User: The target is a ribosomal protein eL8/eL30/eS12/Gadd45 domain-containing protein from Bacillota.

Target sequence: MDILNETAPEVPPSLWELRTEQKVVGVKQLKKALREGRAQRVFLAENADPHLTASVVQLCSQCQVPCTWVSTMEDLGRACGIHVGAAAAAVITPGT

Starting nanobody, numbered sequentially along the chain: EVQLVESGGGLVQPGGSLTLSCAASGFDVRTNTMAWYRQAPGKKRELVAGISPRGNTIYMDSVKGRFTISRDNAKNSVYLQMNSLRAEDTAVYYCATALRIYEGSGLISRPKDLWGQGTLVTVSS

Here is the predicted structure of the unmutated complex.
Amino acid sequence: MDILNETAPEVPPSLWELRTEQKVVGVKQLKKALREGRAQRVFLAENADPHLTASVVQLCSQCQVPCTWVSTMEDLGRACGIHVGAAAAAVITPGT
Amino acid sequence: EVQLVESGGGLVQPGGSLTLSCAASGFDVRTNTMAWYRQAPGKKRELVAGISPRGNTIYMDSVKGRFTISRDNAKNSVYLQMNSLRAEDTAVYYCATALRIYEGSGLISRPKDLWGQGTLVTVSS
């Protein structure tokens, strides 16, 4: 079973959408995208500031946009292709 | 029951081609991001290619122009066409996805990564 016990890849399957889709990173940009109806799915880091994540969850519910929790800001930042942690990100529509 | 089953691996000479297949059951490949990863002996598992529900694709730099990921929704399957194979492509190739486990009937989910058993590709003279 040694072939399946290795460390997870740089971007796990759960965060792959952030590499294949257009996205916004950060709570302010994410809330703007939600209000404009551009957000398709939101990702939130479990270890981010709970006041920030709670406000995003509430807005997602109001906008009827799916929200997925991920373990850490570090994981989310890495999936978004940035060198810092991210509290939140969203996959967006690129426009018509 | 939810699973991914890879096939199509084998021994091939440098410059050759192989097509890997990944049959999914228990979920719909159409609505999930699907990916191929590989792990060479003594190396970390790395992302090779991915395809989104909308059909957007991404490839690692070393395989761009040689590998093509595709999806057949009717067969609930994902493929990796590998051309111009090199010795460095020798690895166990894994099909993977992330299922979304929803809490209650709401909009909130947590991911569960799903991996196939892997199929070995050996590129050697």
């Amino acid at each position: 079973m040694d072939i399946l016990n290795e460390t997870a890849p740089e971007v796990p399957p759960s965060l792959w959408e952030l590499r294949t889709e257009q996205k916004v990173v950060g709570v302010k940009q994410l809330k703007k995208a939600l209000r404009e109806g551009r957000a398709q799915r939101v990702f939130l880091a479990e270890n981010a500031d709970p006041h920030l994540t709670a406000s995003v969850v509430q807005l997602c519910s109001q906008c009827q946009v799916p929200c997925t929790w991920v373990s850490t800001m570090e994981d989310l930042g890495r999936a978004c292709g940035i060198h810092v942690g991210a509290a939140a990100a969203a996959v967006i529509t690129p426009g018509t | 029951e939810v699973q991914l089953v890879e096939s199509g691996g084998g021994l091939v000479q440098p410059g050759g081609s192989l097509t890997l297949s990944c049959a999914a059951s228990g979920f719909d490949v159409r609505t999930n991001t699907m990916a191929w990863y590989r792990q060479a002996p003594g190396k970390k598992r790395e992302l090779v290619a991915g395809i989104s529900p909308r059909g957007n694709t991404i490839y690692m730099d070393s395989v761009k122009g040689r590998f093509t990921i595709s999806r057949d929704n009717a067969k609930n399957s994902v493929y990796l066409q590998m051309n111009s194979l090199r010795a460095e492509d020798t690895a166990v190739y894994y099909c993977a996805t992330a299922l979304r486990i929803y809490e209650g009937s709401g909009l909130i989910s947590r991911p569960k990564d799903l991996w196939g058993q892997g199929t070995l590709v050996t590129v050697s003279s």

Model: All structures and binding outcomes here are computed predictions, with none measured in an experiment.

User: Can you tell me whether T97L/Y102D improves the nanobody's predicted affinity for the target?

Model: No, predicted affinity drops sharply. In the starting design, these CDR3 residues only graze the target, T97 at target P13 and Y102 at target R41. The candidate has no reliable bound structure, and such light contacts do not explain the loss. The starting design remains the current lead.

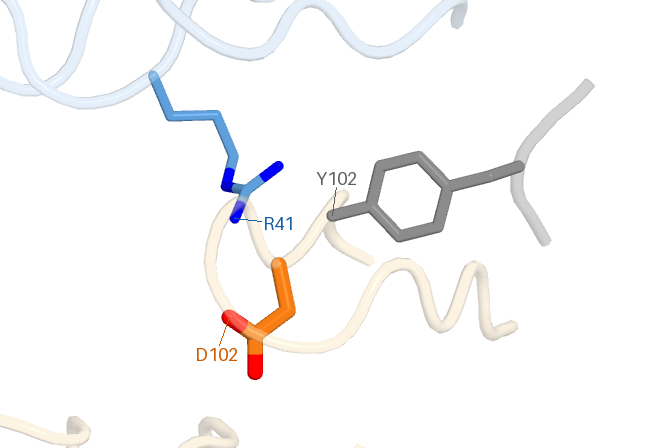
Y102D is overlaid on the starting pose near target R41, with the old side chain gray, the new one orange and target residues blue. The close-ups each come from a single predicted structure, whose polar contacts are dashed; some don't hold up in repeat predictions, and the text doesn't count them.

User: How is binding affected by R100L/L107P?

Model: Very negatively, in the prediction, so neither replacement is kept. In CDR3, R100 forms a salt bridge with target E17 and lies against the like-charged target R41. Binder L107 touches target Q64 and makes a backbone hydrogen bond with target C67. The candidate cannot be placed confidently, and the two effects cannot be separated.

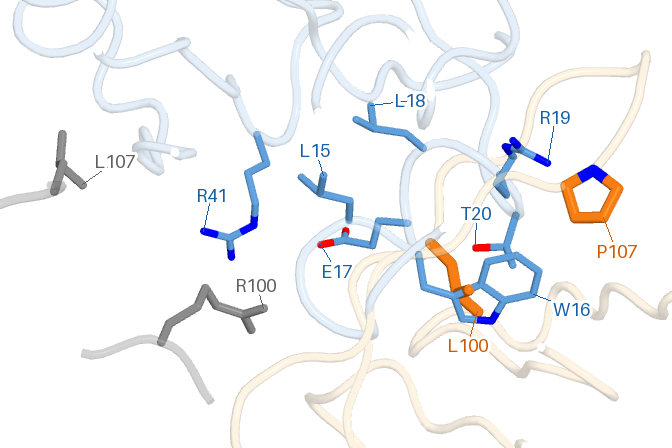
R100L/L107P is overlaid on the starting pose, with target residues including W16, E17 and R41.

User: Would one expect S52N/L107F to bind less well than the current lead?

Model: No, better binding is expected. In CDR2, S52 hydrogen-bonds to target E21, whereas the longer asparagine reaches both E17 and E21. Binder F107 keeps the backbone bond to target C67 and shifts its packing from Q64 to C60 and S61 on a target helix. Elsewhere, binder A35 gains contact with target W16, while binder R100 loses its salt bridge. Either replacement could account for the gain, and both enter the current lead.

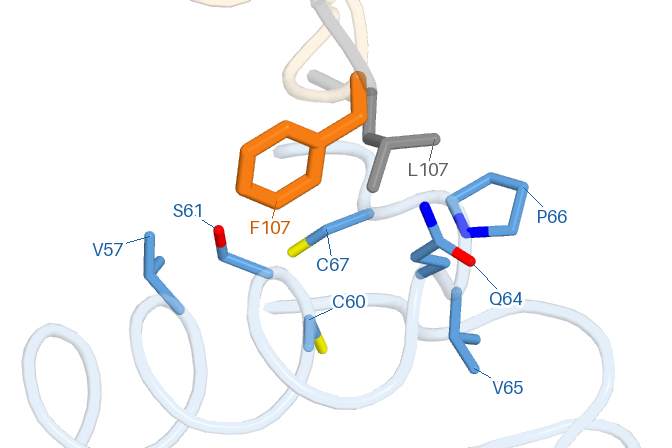
L107F is shown with target residues including C60, S61, Q64 and C67.

User: Does I58K improve predicted affinity?

Model: No, modelled affinity drops, so isoleucine stays. In CDR2, I58 rests against target W16 and T20. Lysine still touches the tryptophan and hydrogen-bonds to the backbone of target R19, but it brings a positive charge close to that arginine. Binder N52 also loses both bonds to the target glutamates. These costs may outweigh the restored salt bridge at binder R100.

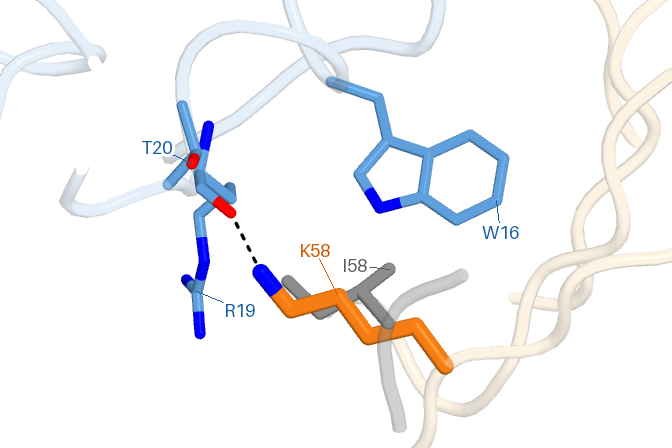
I58K is shown beside target W16, R19 and T20.

User: What does T97D/F107I do to binding?

Model: It greatly weakens predicted binding, and the current lead stands. The candidate puts a charge at binder position 97, which only brushes target P13, and removes the aromatic ring lying against target C60 and S61. No dependable bound arrangement emerges, so the new contacts and each replacement's share of the loss are unknown.

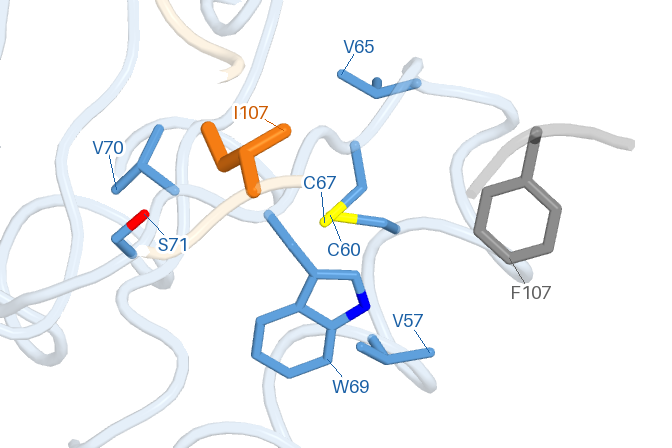
F107I is overlaid on the current lead's pose, with target residues including V57, C60 and C67.

User: Should D113E be expected to weaken binding?

Model: No, stronger binding is expected, and D113E joins the current lead. This CDR3 residue sits against target P13 as either aspartate or glutamate. The replacement keeps the negative charge and adds one methylene of reach, which might fit this target loop more comfortably, but the contacts show no clear reason for the gain.

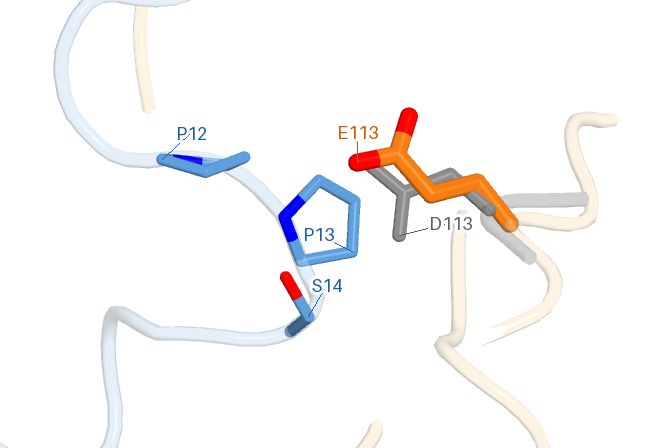
D113E is shown beside target P12, P13 and S14.

User: Can you tell me whether I51Y raises modelled affinity?

Model: No, predicted affinity is steady, and I51 stays. This CDR2 position hardly reaches target W16 with either side chain, so the aromatic ring appears to add little interface. Binder E113 picks up a hydrogen bond to target S14, without a clear benefit.

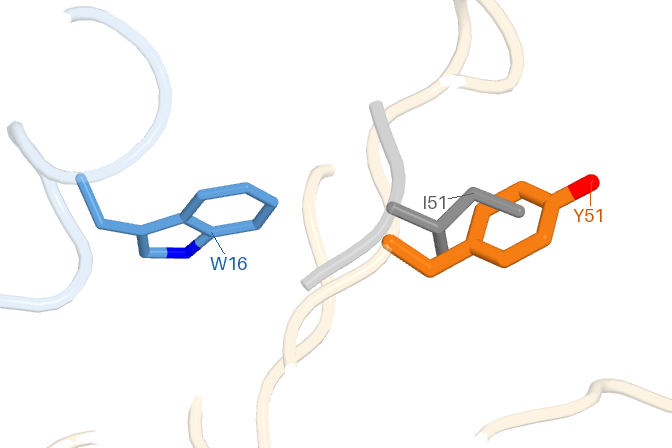
I51Y is shown with target W16.

User: How does binding respond to S109Y?

Model: It is predicted to be far weaker, so serine stays. In CDR3, S109 pairs its backbone with C67 and W69 on a target strand and also hydrogen-bonds to target T68. The tyrosine candidate has no trustworthy pose. Its hydroxyl sits much farther from the backbone, so it probably cannot reproduce serine's close-range bonding.

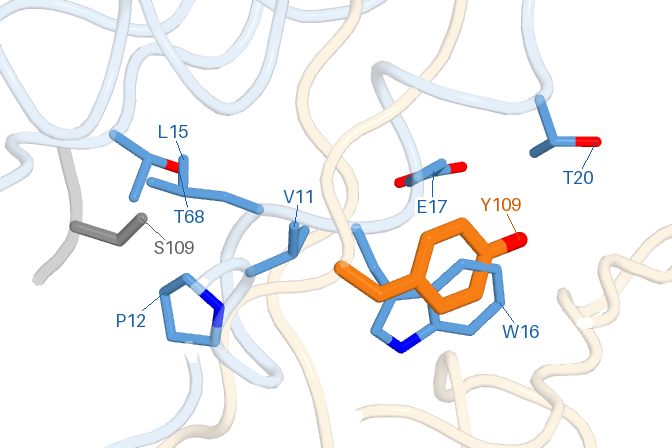
S109Y is overlaid on the current lead's pose, with target residues including L15, W16 and T68.

User: Is the M34Y candidate predicted to bind less well than the current lead?

Model: No, comparable binding is predicted, and the current lead is unchanged. Methionine and tyrosine at this CDR1 position both make only marginal contact with target W16. The bond between binder E113 and target S14 appears here too, but the replaced side chain seems to contribute little directly.

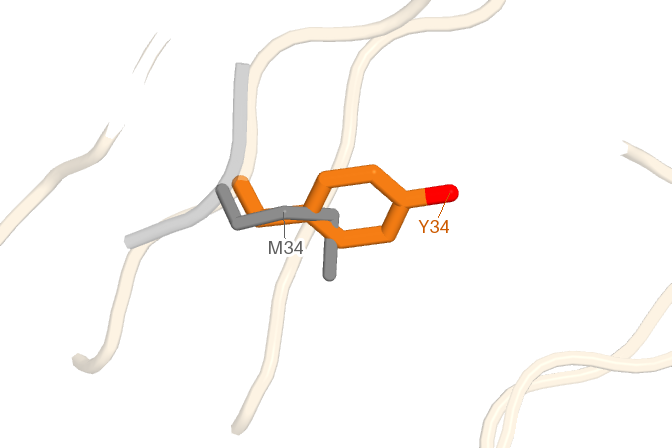
M34Y is shown with no target residue close enough to draw.

User: Does N52Y/E113M improve predicted affinity?

Model: No, computed affinity falls steeply, and neither replacement is kept. The binder gives up the N52 amide that bonds to target E17 and E21, along with the acidic side chain beside target P13. A bulky ring and an uncharged methionine may be poor substitutes for these polar groups, but without a reliable structure the cause stays open.

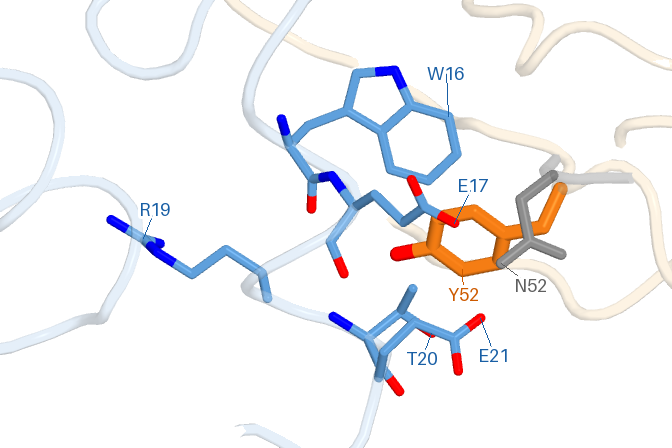
N52Y is overlaid on the current lead's pose near target W16, E17 and E21.

User: How is binding affected by I108L?

Model: Positively, according to the prediction, and I108L enters the current lead. In CDR3, I108 only skims target V57, C67 and W69, whereas leucine settles against C67 and W69. The two side chains are equal in size but branch at different carbons, so leucine's shape may suit this hydrophobic patch better in the present loop.

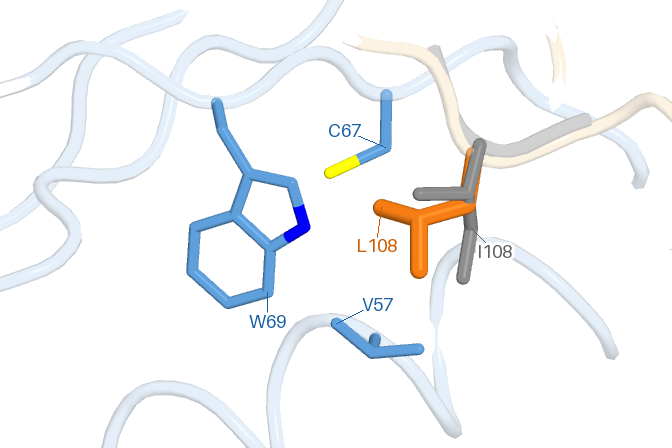
I108L is shown with target V57, C67 and W69.

User: Would R110I/E113V be expected to bind less well than the current lead?

Model: Yes, it is expected to bind much less well, so both original residues stay. Binder R110 forms a salt bridge with target E46 and lies against target W69, while binder E113 touches target P13. The candidate removes both charges, and its placement is uncertain. Losing the salt bridge is a plausible cost, though this pair does not isolate it.

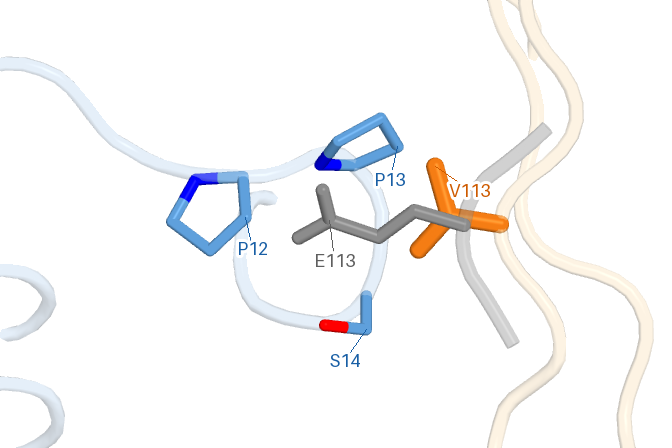
E113V is shown with target P12, P13 and S14.

User: Can you tell me whether R54L/F107P improves computed affinity?

Model: Yes, predicted affinity improves, and both replacements join the current lead. In CDR2, R54 has a salt bridge with target E21 and a hydrogen bond to target Q40. Leucine trades these for packing against target Q40 and R41. Binder N52 also shifts from target E21 to W16 and E17.

Binder F107, which lies against target Q64 before this change, gives way to a proline nestled against target C60, S61 and C67, with the backbone bond intact. Proline may steady the loop, but neither replacement can take sole credit. Its presence here suggests that the earlier R100L/L107P loss reflects R100L or the different surrounding sequence.

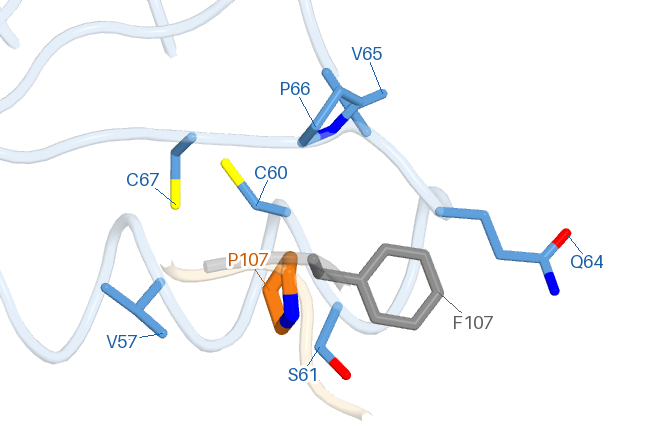
F107P is shown with target residues including C60, S61, Q64 and C67.

User: What happens to binding with S109D/R110K?

Model: Modelled binding is far weaker, and the current lead stands. Binder D109 retains the backbone pairing with target C67 and W69 and one bond to target T68, but loses serine's additional bonds to C67 and T68. Binder K110 scarcely reaches target E46, giving up arginine's salt bridge and its contact with target W69. Positive charge alone seems insufficient to hold those contacts, though either replacement may drive the loss.

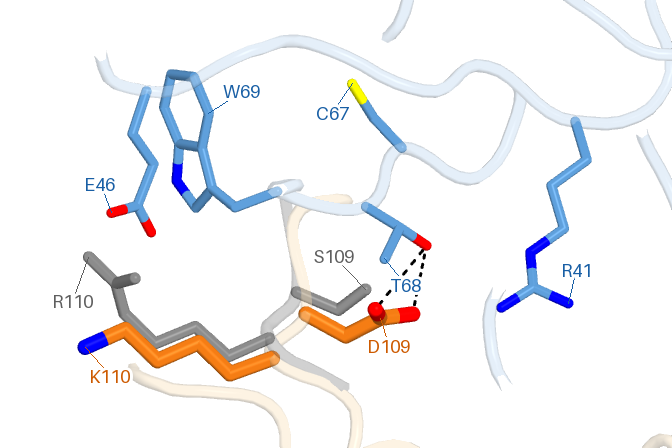
S109D/R110K is shown with target R41, E46, C67, T68 and W69.

User: Would one expect I51N/S109W to bind less well?

Model: Yes, predicted binding is weaker, so neither is kept. Binder position 51 remains at the fringe of target W16. Binder W109 preserves the backbone pairing and touches target P66, but loses the hydrogen bonds to target T68. Together with S109Y, this suggests that serine's compact bonding matters, although I51N may also contribute.

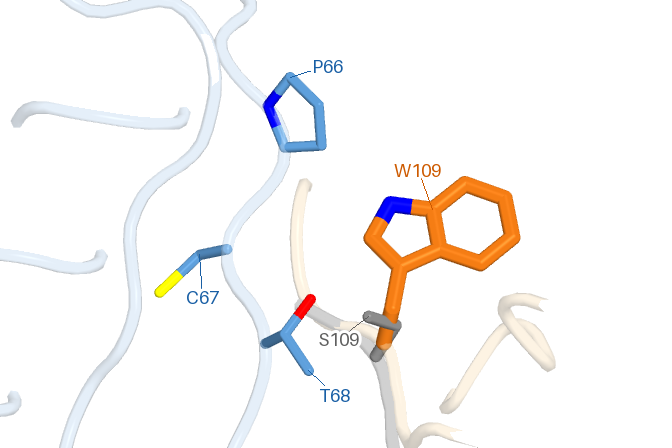
S109W is shown beside target P66, C67 and T68.

User: Does N56T improve predicted affinity?

Model: No, computed affinity is about level, and N56 stays. This CDR2 asparagine has only glancing contact with target W16 and V91. Threonine rests against target T20, as does binder I58 in this candidate, but that extra packing brings no evident advantage.

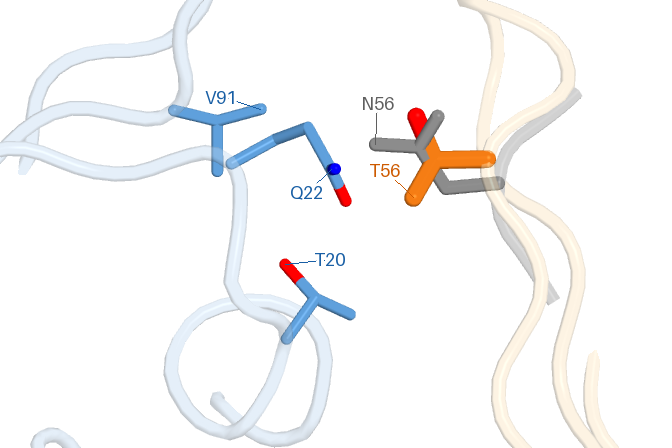
N56T is shown with target T20, Q22 and V91.

User: How is binding affected by P107I/L108R?

Model: Negatively, in the prediction, so the current lead holds. Binder I107 still touches target C60 and S61 and bonds to the backbone of target C67, but lacks proline's packing against that cysteine. Binder R108 touches only target W69, where leucine also covers V57 and C67. A charge probably suits this hydrophobic patch poorly, though losing proline may matter too.

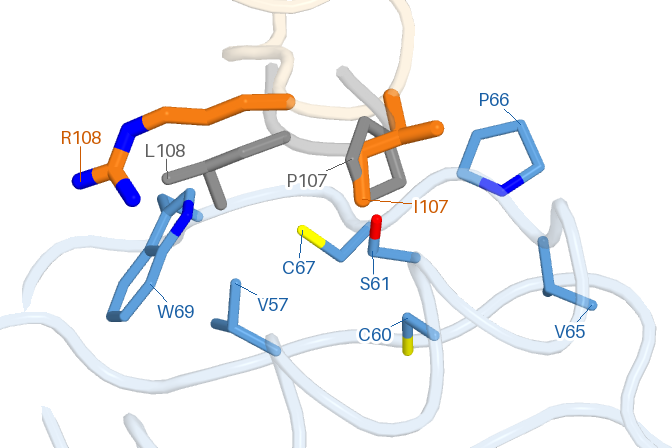
P107I/L108R is shown with target residues including V57, C60, C67 and W69.

User: Should one expect L108I to bind less well than the current lead?

Model: No, comparable binding is expected, and leucine stays. Isoleucine keeps contact with target V57 and C67 but not W69, while binder P107 shifts toward target V65. Leucine's earlier advantage therefore seems to depend on context, since the binder now carries R54L/F107P.

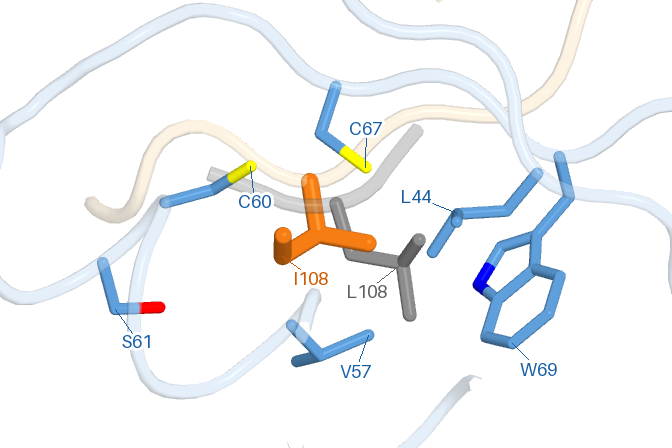
L108I is shown with target residues including V57, C67 and W69.

User: Which design is best overall?

Model: The current lead, carrying S52N/R54L/L107P/I108L/D113E relative to the start, has far better predicted binding than the starting nanobody and a confidently modelled interface.

Its sequence is: EVQLVESGGGLVQPGGSLTLSCAASGFDVRTNTMAWYRQAPGKKRELVAGINPLGNTIYMDSVKGRFTISRDNAKNSVYLQMNSLRAEDTAVYYCATALRIYEGSGPLSRPKELWGQGTLVTVSS

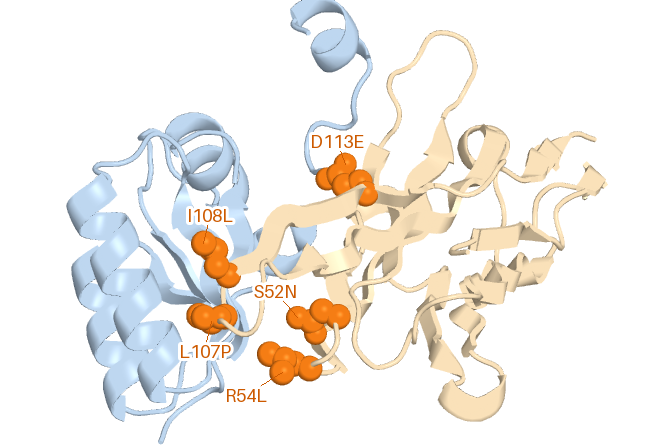
The whole final complex shows the target in pale blue and the binder in pale orange, with side chains that differ from the start as orange spheres.

User: What does this target want from a binder?

Model: The predictions favor a CDR3 that pairs with the target strand from C67 to W69. On the binder, that means proline at 107 against the neighboring helix, leucine or isoleucine at 108, a small hydrogen-bonding serine at 109, and arginine at 110 to reach target E46.

They also favor glutamate over aspartate at binder position 113, which joins binder Y37, A96, A98 and W115 around target P13. Binder T33, A35, L47 and I58 surround target W16. The best CDR2 combines asparagine at 52, bonding to target E17, with leucine at 54 against target Q40 and R41.

The replacements tried singly at binder positions 34, 51 and 56 make little predicted difference. The predictions argue against lysine at 58 and bulky rings at 109. Less certainly, because the evidence comes from paired replacements, they discourage charge at 108, hydrophobic residues at 113, and replacing binder T97, R100 or R110.